Minibinder designs against a DUF2948 domain-containing protein

The target was a DUF2948 domain-containing protein from Alphaproteobacteria.

Target sequence: MVNKIKNKKINDNNYFPLKLRAEDDKDLEVLSECLFESVCLEREMKFLKEEKTFLMCFDRFTWEISGLSSEKLLQVQCILQVDYVNSVLADGLFKSNVNPLYSLISIAYSEKYLIFSFDRGAALTLEISKLRLFIEDIGNPIWPATVPSRKKGISI

Starting binder sequence: MRRLSERFSGYFEGFSTEELIEIMESQLEHMVEIFGEEQAERLKRLRELFEKAKSSPDPKEEFREFLEEYYDLSHLVFLRYIEERIRKR

Predicted structure:
């Protein structure tokens, strides 16, 4: 019975749940690439001030699965944890009734600031005393995805 | 401006209707495994939205409402993760 298609073609080759720790600039570059154009909702960000911990939930694209077209990349729910956080400054987030959904462009670290840059110019700036991030996939990569909308030579 | 449901306008372009239905059924089953009776009313509504969309003449459009309800459950997964982290520490 050839037509009994399981999810394994959608969840297929070379997917392993992400579970990574980032403690230096090289680790952070890898993490930033894994999270490129990941989708985050404003309501899925939480600063646990007493623990100096910032938590974010992303739907990340499964960039690591080779052979899939960009139209059929999967997304998977993952948690990002940032340790040693003293304060959080949001710019362009949490300030309007508008669309609460943002696409992550990059994560950068300079001096004592970890900066998450999103589409539409939004940013989170975390003041940290030490670089330590942890990321873990917590869902299945069966989430239908739109094609990533970033195109070479198109900048807005 | 972009609302949560607007995220899905083109969302399904690379999938056949059959593939989409299978993906959405798998998403429904995933939430049932996570929550079970804990979120029985939300899961009942999610299943109703799934069946409504599956049987419609335009499933791709009708699954938008399913995804809205699905995202509310996904948010509860995040809150549960936070709650468990606080309880352990």
């Amino acid at each position: 019975m050839v037509n009994k298609i399981k999810n394994k073609k959608i969840n297929d080759n070379n997917y392993f749940p992400l579970k990574l720790r980032a403690e230096d600039d090289k680790d952070l570059e890898v993490l930033s690439e894994c999270l490129f154009e990941s989708v985050c909702l404003e309501r899925e960000m939480k600063f646990l001030k007493e623990e100096k911990t910032f938590l974010m939930c992303f739907d990340r694209f499964t960039w690591e699965i080779s052979g899939l077209s960009s139209e059929k990349l999967l997304q998977v729910q993952c948690i990002l944890q940032v340790d040693y956080v003293n304060s959080v400054l949001a710019d362009g987030l949490f300030k309007s009734n508008v669309n609460p959904l943002y696409s992550l462009i990059s994560i950068a670290y300079s001096e004592k600031y970890l900066i998450f840059s999103f589409d539409r110019g939004a940013a989170l700036t975390l003041e940290i005393s030490k670089l330590r991030l942890f990321i873990e996939d917590i869902g299945n990569p069966i989430w239908p995805a739109t094609v990533p909308s970033r195109k070479k030579g198109i900048s807005i | 401006m972009r609302r949560l449901s607007e995220r899905f306008s083109g969302y399904f372009e690379g999938f056949s209707t059959e593939e989409l239905i299978e993906i959405m059924e798998s998403q429904l089953e995933h939430m049932v495994e996570i929550f079970g009776e804990e979120q029985a009313e939300r899961l009942k509504r999610l299943r109703e939205l799934f069946e409504k969309a599956k049987s419609s003449p335009d499933p791709k459009e009708e699954f938008r409402e399913f995804l809205e309800e699905y995202y509310d459950l996904s948010h509860l997964v995040f809150l549960r993760y936070i709650e468990e982290r606080i309880r352990k520490r």

All structures and effects described here were computed, not measured, and real binding may differ.

The first design carried Arg3→Gln near the binder's N terminus, where the arginine only grazed target Asn99. The predicted effect on binding was null. The glutamine lightly touched target Val98 and Pro100, so one marginal contact seemed to have been traded for another. The starting design was retained.

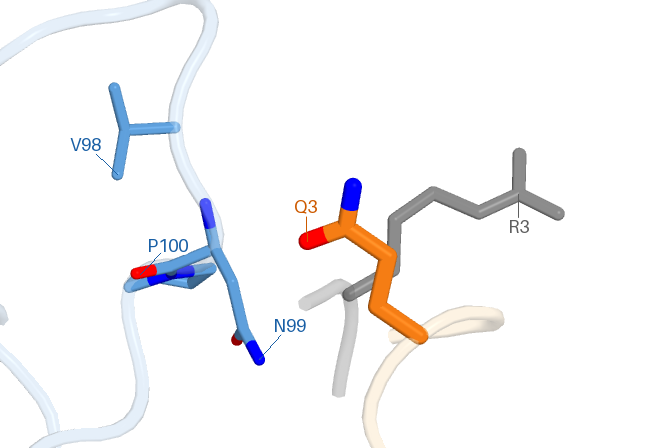
Arg3→Gln near target Val98, Asn99 and Pro100, with the old side chain gray, the new one orange and target residues blue. Dashes in these pictures mark polar contacts in a single prediction; only those that persist from model to model count as bonds in the text.

His75→Tyr + Ile86→Phe changed the binder's fourth helix. His75 had rested on target Arg43 and Glu44, hydrogen bonding to the latter, while Ile86 had just reached Leu48 and Glu51. This variant gained predicted affinity and became the best design so far. Tyr75 kept only the Arg43 contact, whereas Phe86 packed against target Leu48, Glu51, Thr53 and Leu55. The larger ring may have covered this partly hydrophobic patch better, although the replacements were not tested separately.

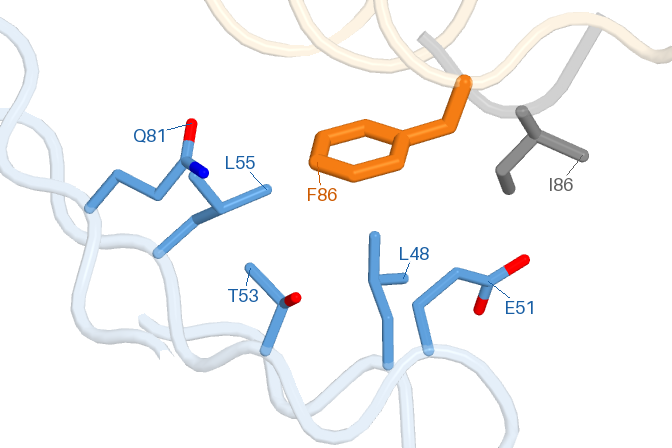
Ile86→Phe with target Leu48, Glu51, Thr53 and Leu55.

Arg3→Thr replaced a binder arginine that by then had no stable contact with the target. With threonine in place, predicted binding rose, and the replacement was carried forward. Thr3 only brushed target Val98 and Leu101, but the binder shifted, bringing its Met1 against Val98 and its Arg2 into a backbone hydrogen bond with Leu101. The benefit probably came from the way the neighboring residues settled.

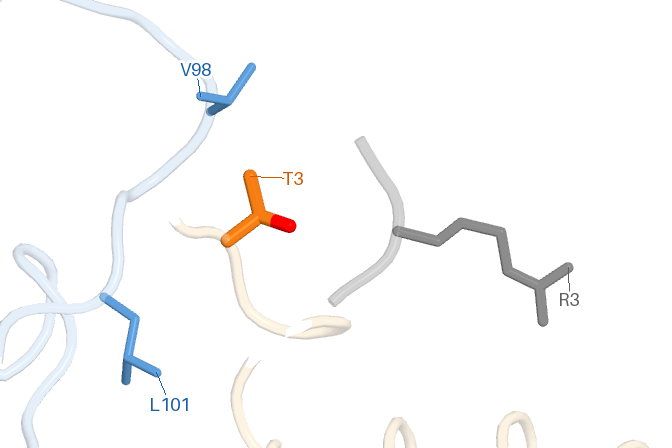
Arg3→Thr near target Val98 and Leu101, with the old binder laid onto the new pose.

Phe78→Ile altered the middle of the binder's fourth helix, where the ring lay against target Glu44, Lys46, Leu55, Met56, Cys57 and Ile79. All told, the variant was predicted to bind far more weakly, and it was dropped. No reliable placement on the target was found. Isoleucine is hydrophobic too, but its short, branched side chain presumably could not fill the space of a flat ring.

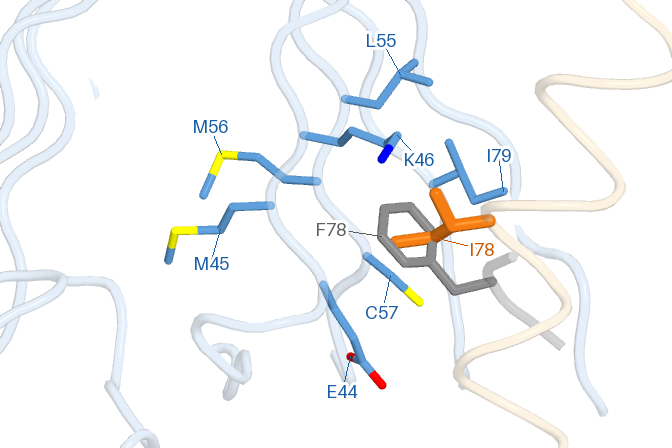
Phe78→Ile with target Glu44, Lys46, Leu55, Cys57 and Ile79.

The binder was next modified through Phe86→Met, removing the ring that sat on target Leu48, Thr53 and Leu55. Its predicted affinity fell sharply, and Phe86 stayed. The methionine made only glancing contact with target Leu48 and Glu51, and the binder moved. A flexible chain appeared to be a poor substitute for a broad, rigid surface here.

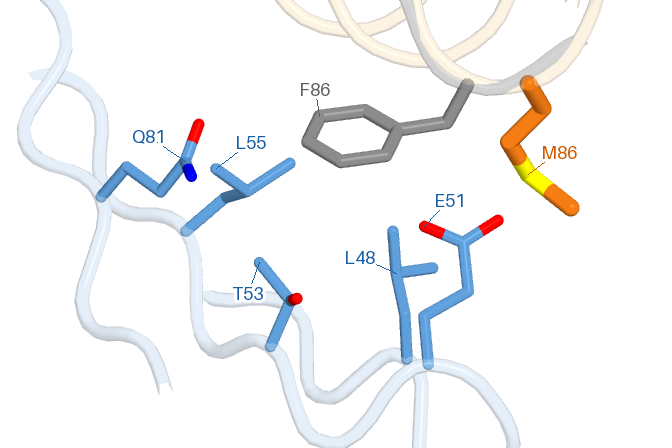
Phe86→Met with target Leu48, Glu51, Thr53 and Leu55.

Thr3→Ser + Phe78→Trp changed both the binder's light contact with target Val98 and Leu101 and its ring in the site around Cys57. The computed effect was strongly unfavorable, and neither replacement was kept. Ser3 made no lasting contact, and in the shifted pose binder Arg2 lost its hold on Leu101. Trp78 still touched target Glu44, Cys57 and Ile79, but not Lys46, Leu55 or Met56. Tryptophan may have been too bulky, though the serine could have shared the blame.

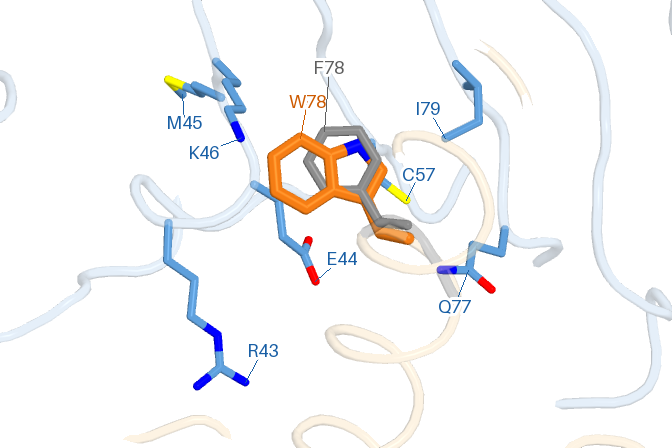
Phe78→Trp with target Glu44, Lys46, Cys57 and Ile79.

Phe78→Glu put an acid in place of the binder ring that contacted target Glu44, Leu55, Cys57 and their neighbors. The variant lost much of its predicted affinity and was set aside. Glu78 touched only Glu44 and Cys57, with its negative charge close to that of Glu44. Repulsion and lost hydrophobic packing probably both contributed.

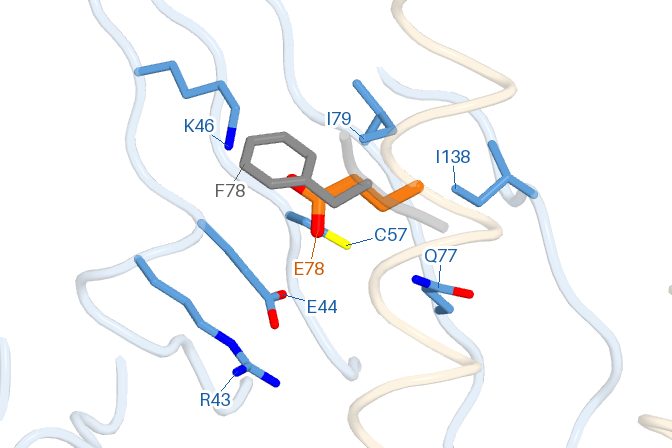
Phe78→Glu with target Glu44, Lys46, Cys57 and Ile79.

Arg7→Tyr, in the binder's first helix, replaced a residue that formed salt bridges with target Glu44 and Asp59 and leaned on Leu101. With tyrosine there, predicted binding rose markedly, making this the best design so far. Tyr7 packed against target Leu101 and Ala145 and hydrogen bonded to Gln75. Elsewhere, binder Phe15 and Glu19 met target Lys8. Surface salt bridges often contribute little because water competes for the charges, so a ring offering both nonpolar packing and a hydroxyl plausibly suited this spot better.

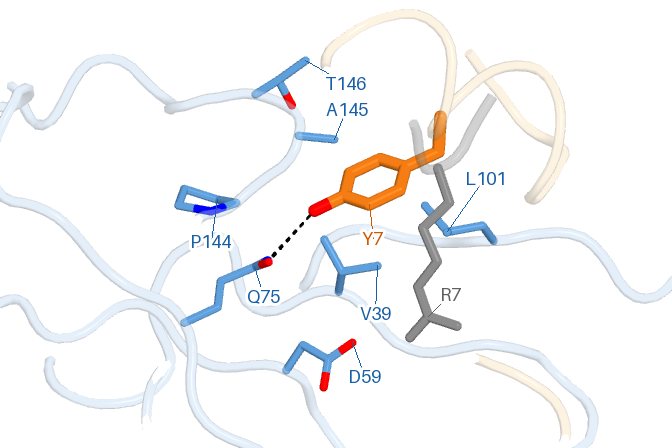
Arg7→Tyr with target Asp59, Gln75, Leu101 and Ala145.

Glu22→Ala shortened a side chain in the binder's second helix that hydrogen bonded to the backbone of target Lys8. All told, the variant was expected to bind about as before, and it was not adopted. Ala22 rested on target Ile5, while binder Ile23 lost contact with Lys8. Either the hydrogen bond was worth little or the new packing made up for it.

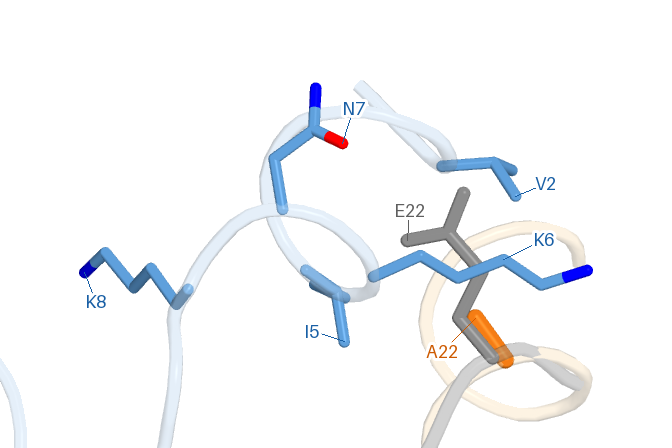
Glu22→Ala with target Ile5, Lys6, Asn7 and Lys8.

Through Phe78→Tyr, a hydroxyl was added to the binder ring lying among target Glu44, Leu55, Cys57 and Ile79. Predicted affinity held steady, and phenylalanine was retained. Tyr78 preserved most of the packing and hydrogen bonded to the backbone of target Glu44 and Leu55. The similar ring apparently fitted, with the new bonds perhaps only repaying the cost of removing water from the hydroxyl.

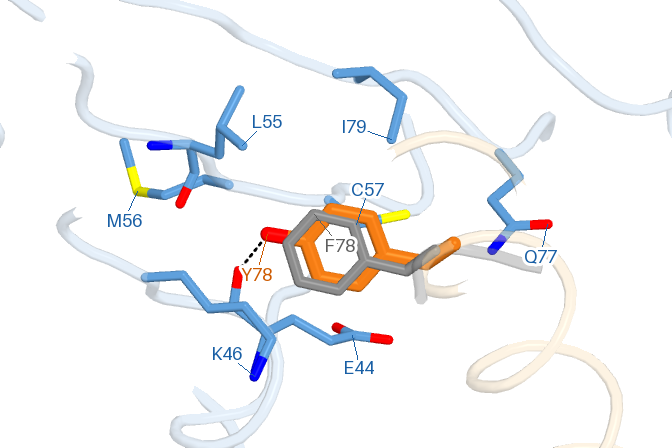
Phe78→Tyr with target Glu44, Lys46, Leu55, Cys57 and Ile79.

Tyr75→Trp enlarged a binder ring that then lay against target Arg43 and Glu44. Its modelled effect on binding was negligible, so Tyr75 stayed. The tryptophan packed on Arg43 and hydrogen bonded to its backbone, but no longer touched Glu44. This position seemed able to accommodate either ring.

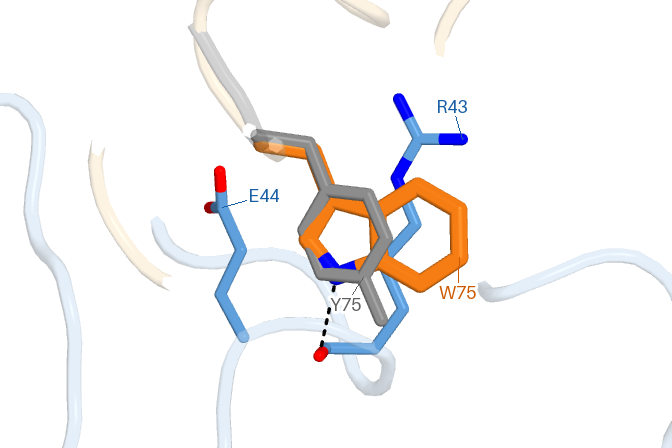
Tyr75→Trp with target Arg43 and Glu44.

His30→Leu + Phe78→Arg changed separate binder helices. His30 had touched target Asn140 and Ile142 and hydrogen bonded to the Asn140 backbone, while Phe78 occupied the site around Cys57. The variant suffered a large loss of predicted affinity and was discarded. It could not be placed on the target with confidence. Losing the ring at 78 was a likely cause, given the earlier designs, but the effect of Leu30 could not be separated out.

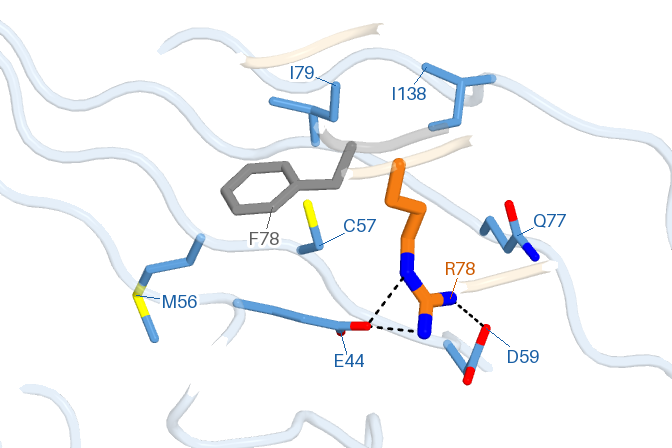
Phe78→Arg with target Glu44, Met56, Cys57 and Ile79.

Glu22→Ile put a branched hydrophobic residue where the binder hydrogen bonded to the backbone of target Lys8. With it in place, predicted binding stayed level, and Glu22 was kept. Ile22 packed on target Lys6, and nearby binder residues exchanged their Lys8 contacts for others with Met1, Val2 and Ile5. As with alanine, the target's N-terminal stretch seemed to accept alternative contacts at little cost.

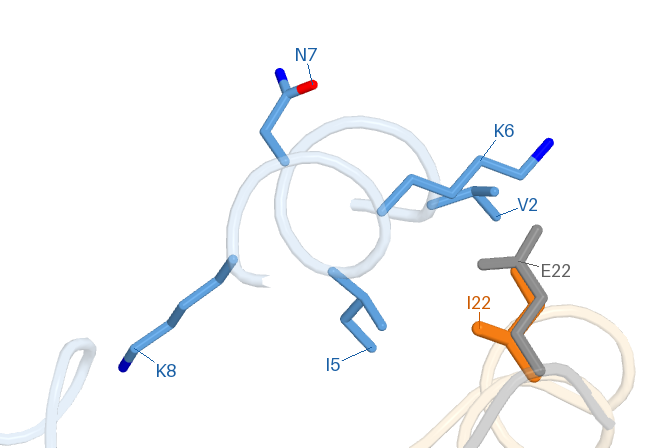
Glu22→Ile with target Val2, Ile5, Lys6 and Lys8.

Tyr70→Phe removed the hydroxyl from a residue in the binder's fourth helix that packed against target Ile142. All told, the variant was predicted to bind much more weakly, and it was not carried forward. Phe70 hardly reached Ile142, and binder Phe15, Glu19 and Ile23 lost target Lys8. The contacts did not explain so large a drop, since the hydroxyl had shown no bond to the target and Glu22→Ile had shed the same Lys8 contacts harmlessly.

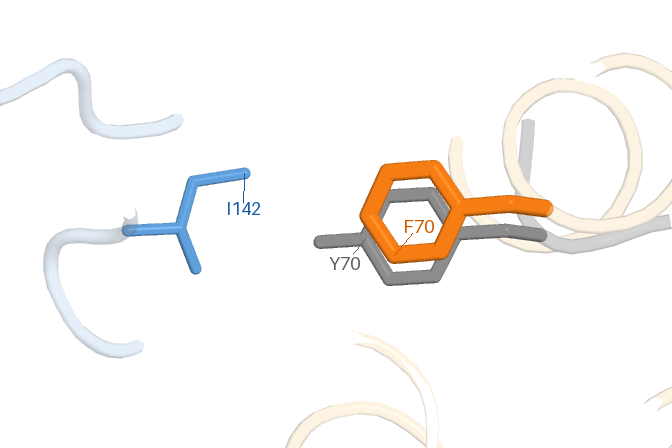
Tyr70→Phe with target Ile142.

With Tyr11→His, the binder's first helix was modified where it covered target Trp143, Pro144 and Ala145 and hydrogen bonded to the Trp143 backbone. Predicted affinity fell, and Tyr11 was retained. His11 touched only Ala145, which binder Tyr7 no longer reached. The smaller, more polar ring probably could not span this loop.

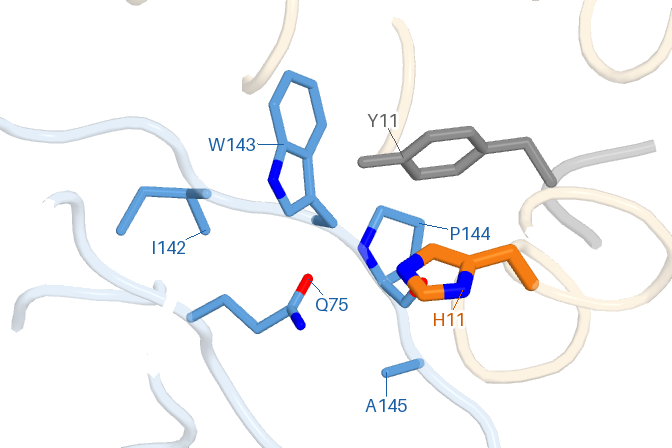
Tyr11→His with target Trp143, Pro144 and Ala145.

The best design overall carried Arg3→Thr + Arg7→Tyr + His75→Tyr + Ile86→Phe. It was predicted to bind far better than the starting design, with a confidently modelled interface.

Final binder sequence: MRTLSEYFSGYFEGFSTEELIEIMESQLEHMVEIFGEEQAERLKRLRELFEKAKSSPDPKEEFREFLEEYYDLSYLVFLRYIEERFRKR

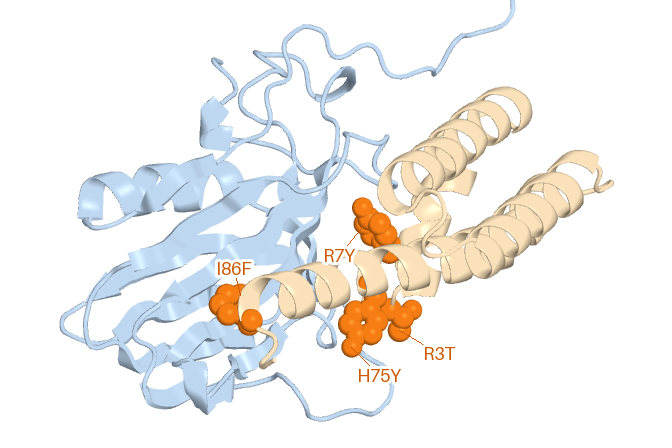
The final complex, with the target pale blue, the binder pale orange and side chains that differ from the start as orange spheres.

Against this target, the predictions favored aromatic side chains of the right size. Binder position 78 needed phenylalanine or tyrosine on the target strands bearing Leu55, Cys57 and Ile79, and position 86 did best with phenylalanine over Leu48, Thr53 and Leu55. Tyrosine was preferred at 7, against target Gln75, Leu101 and Ala145, even at the expense of salt bridges. It was also preferred at 11, along Trp143 to Ala145, and at 70, beside Ile142. Threonine at 3 appeared to help indirectly, while 22 tolerated glutamate, alanine or isoleucine and 75 took tyrosine or tryptophan.

The predictions argued against isoleucine or glutamate at 78, methionine at 86, histidine at 11 and phenylalanine at 70. Tryptophan and arginine at 78 also looked best avoided, although each was tried only alongside another replacement.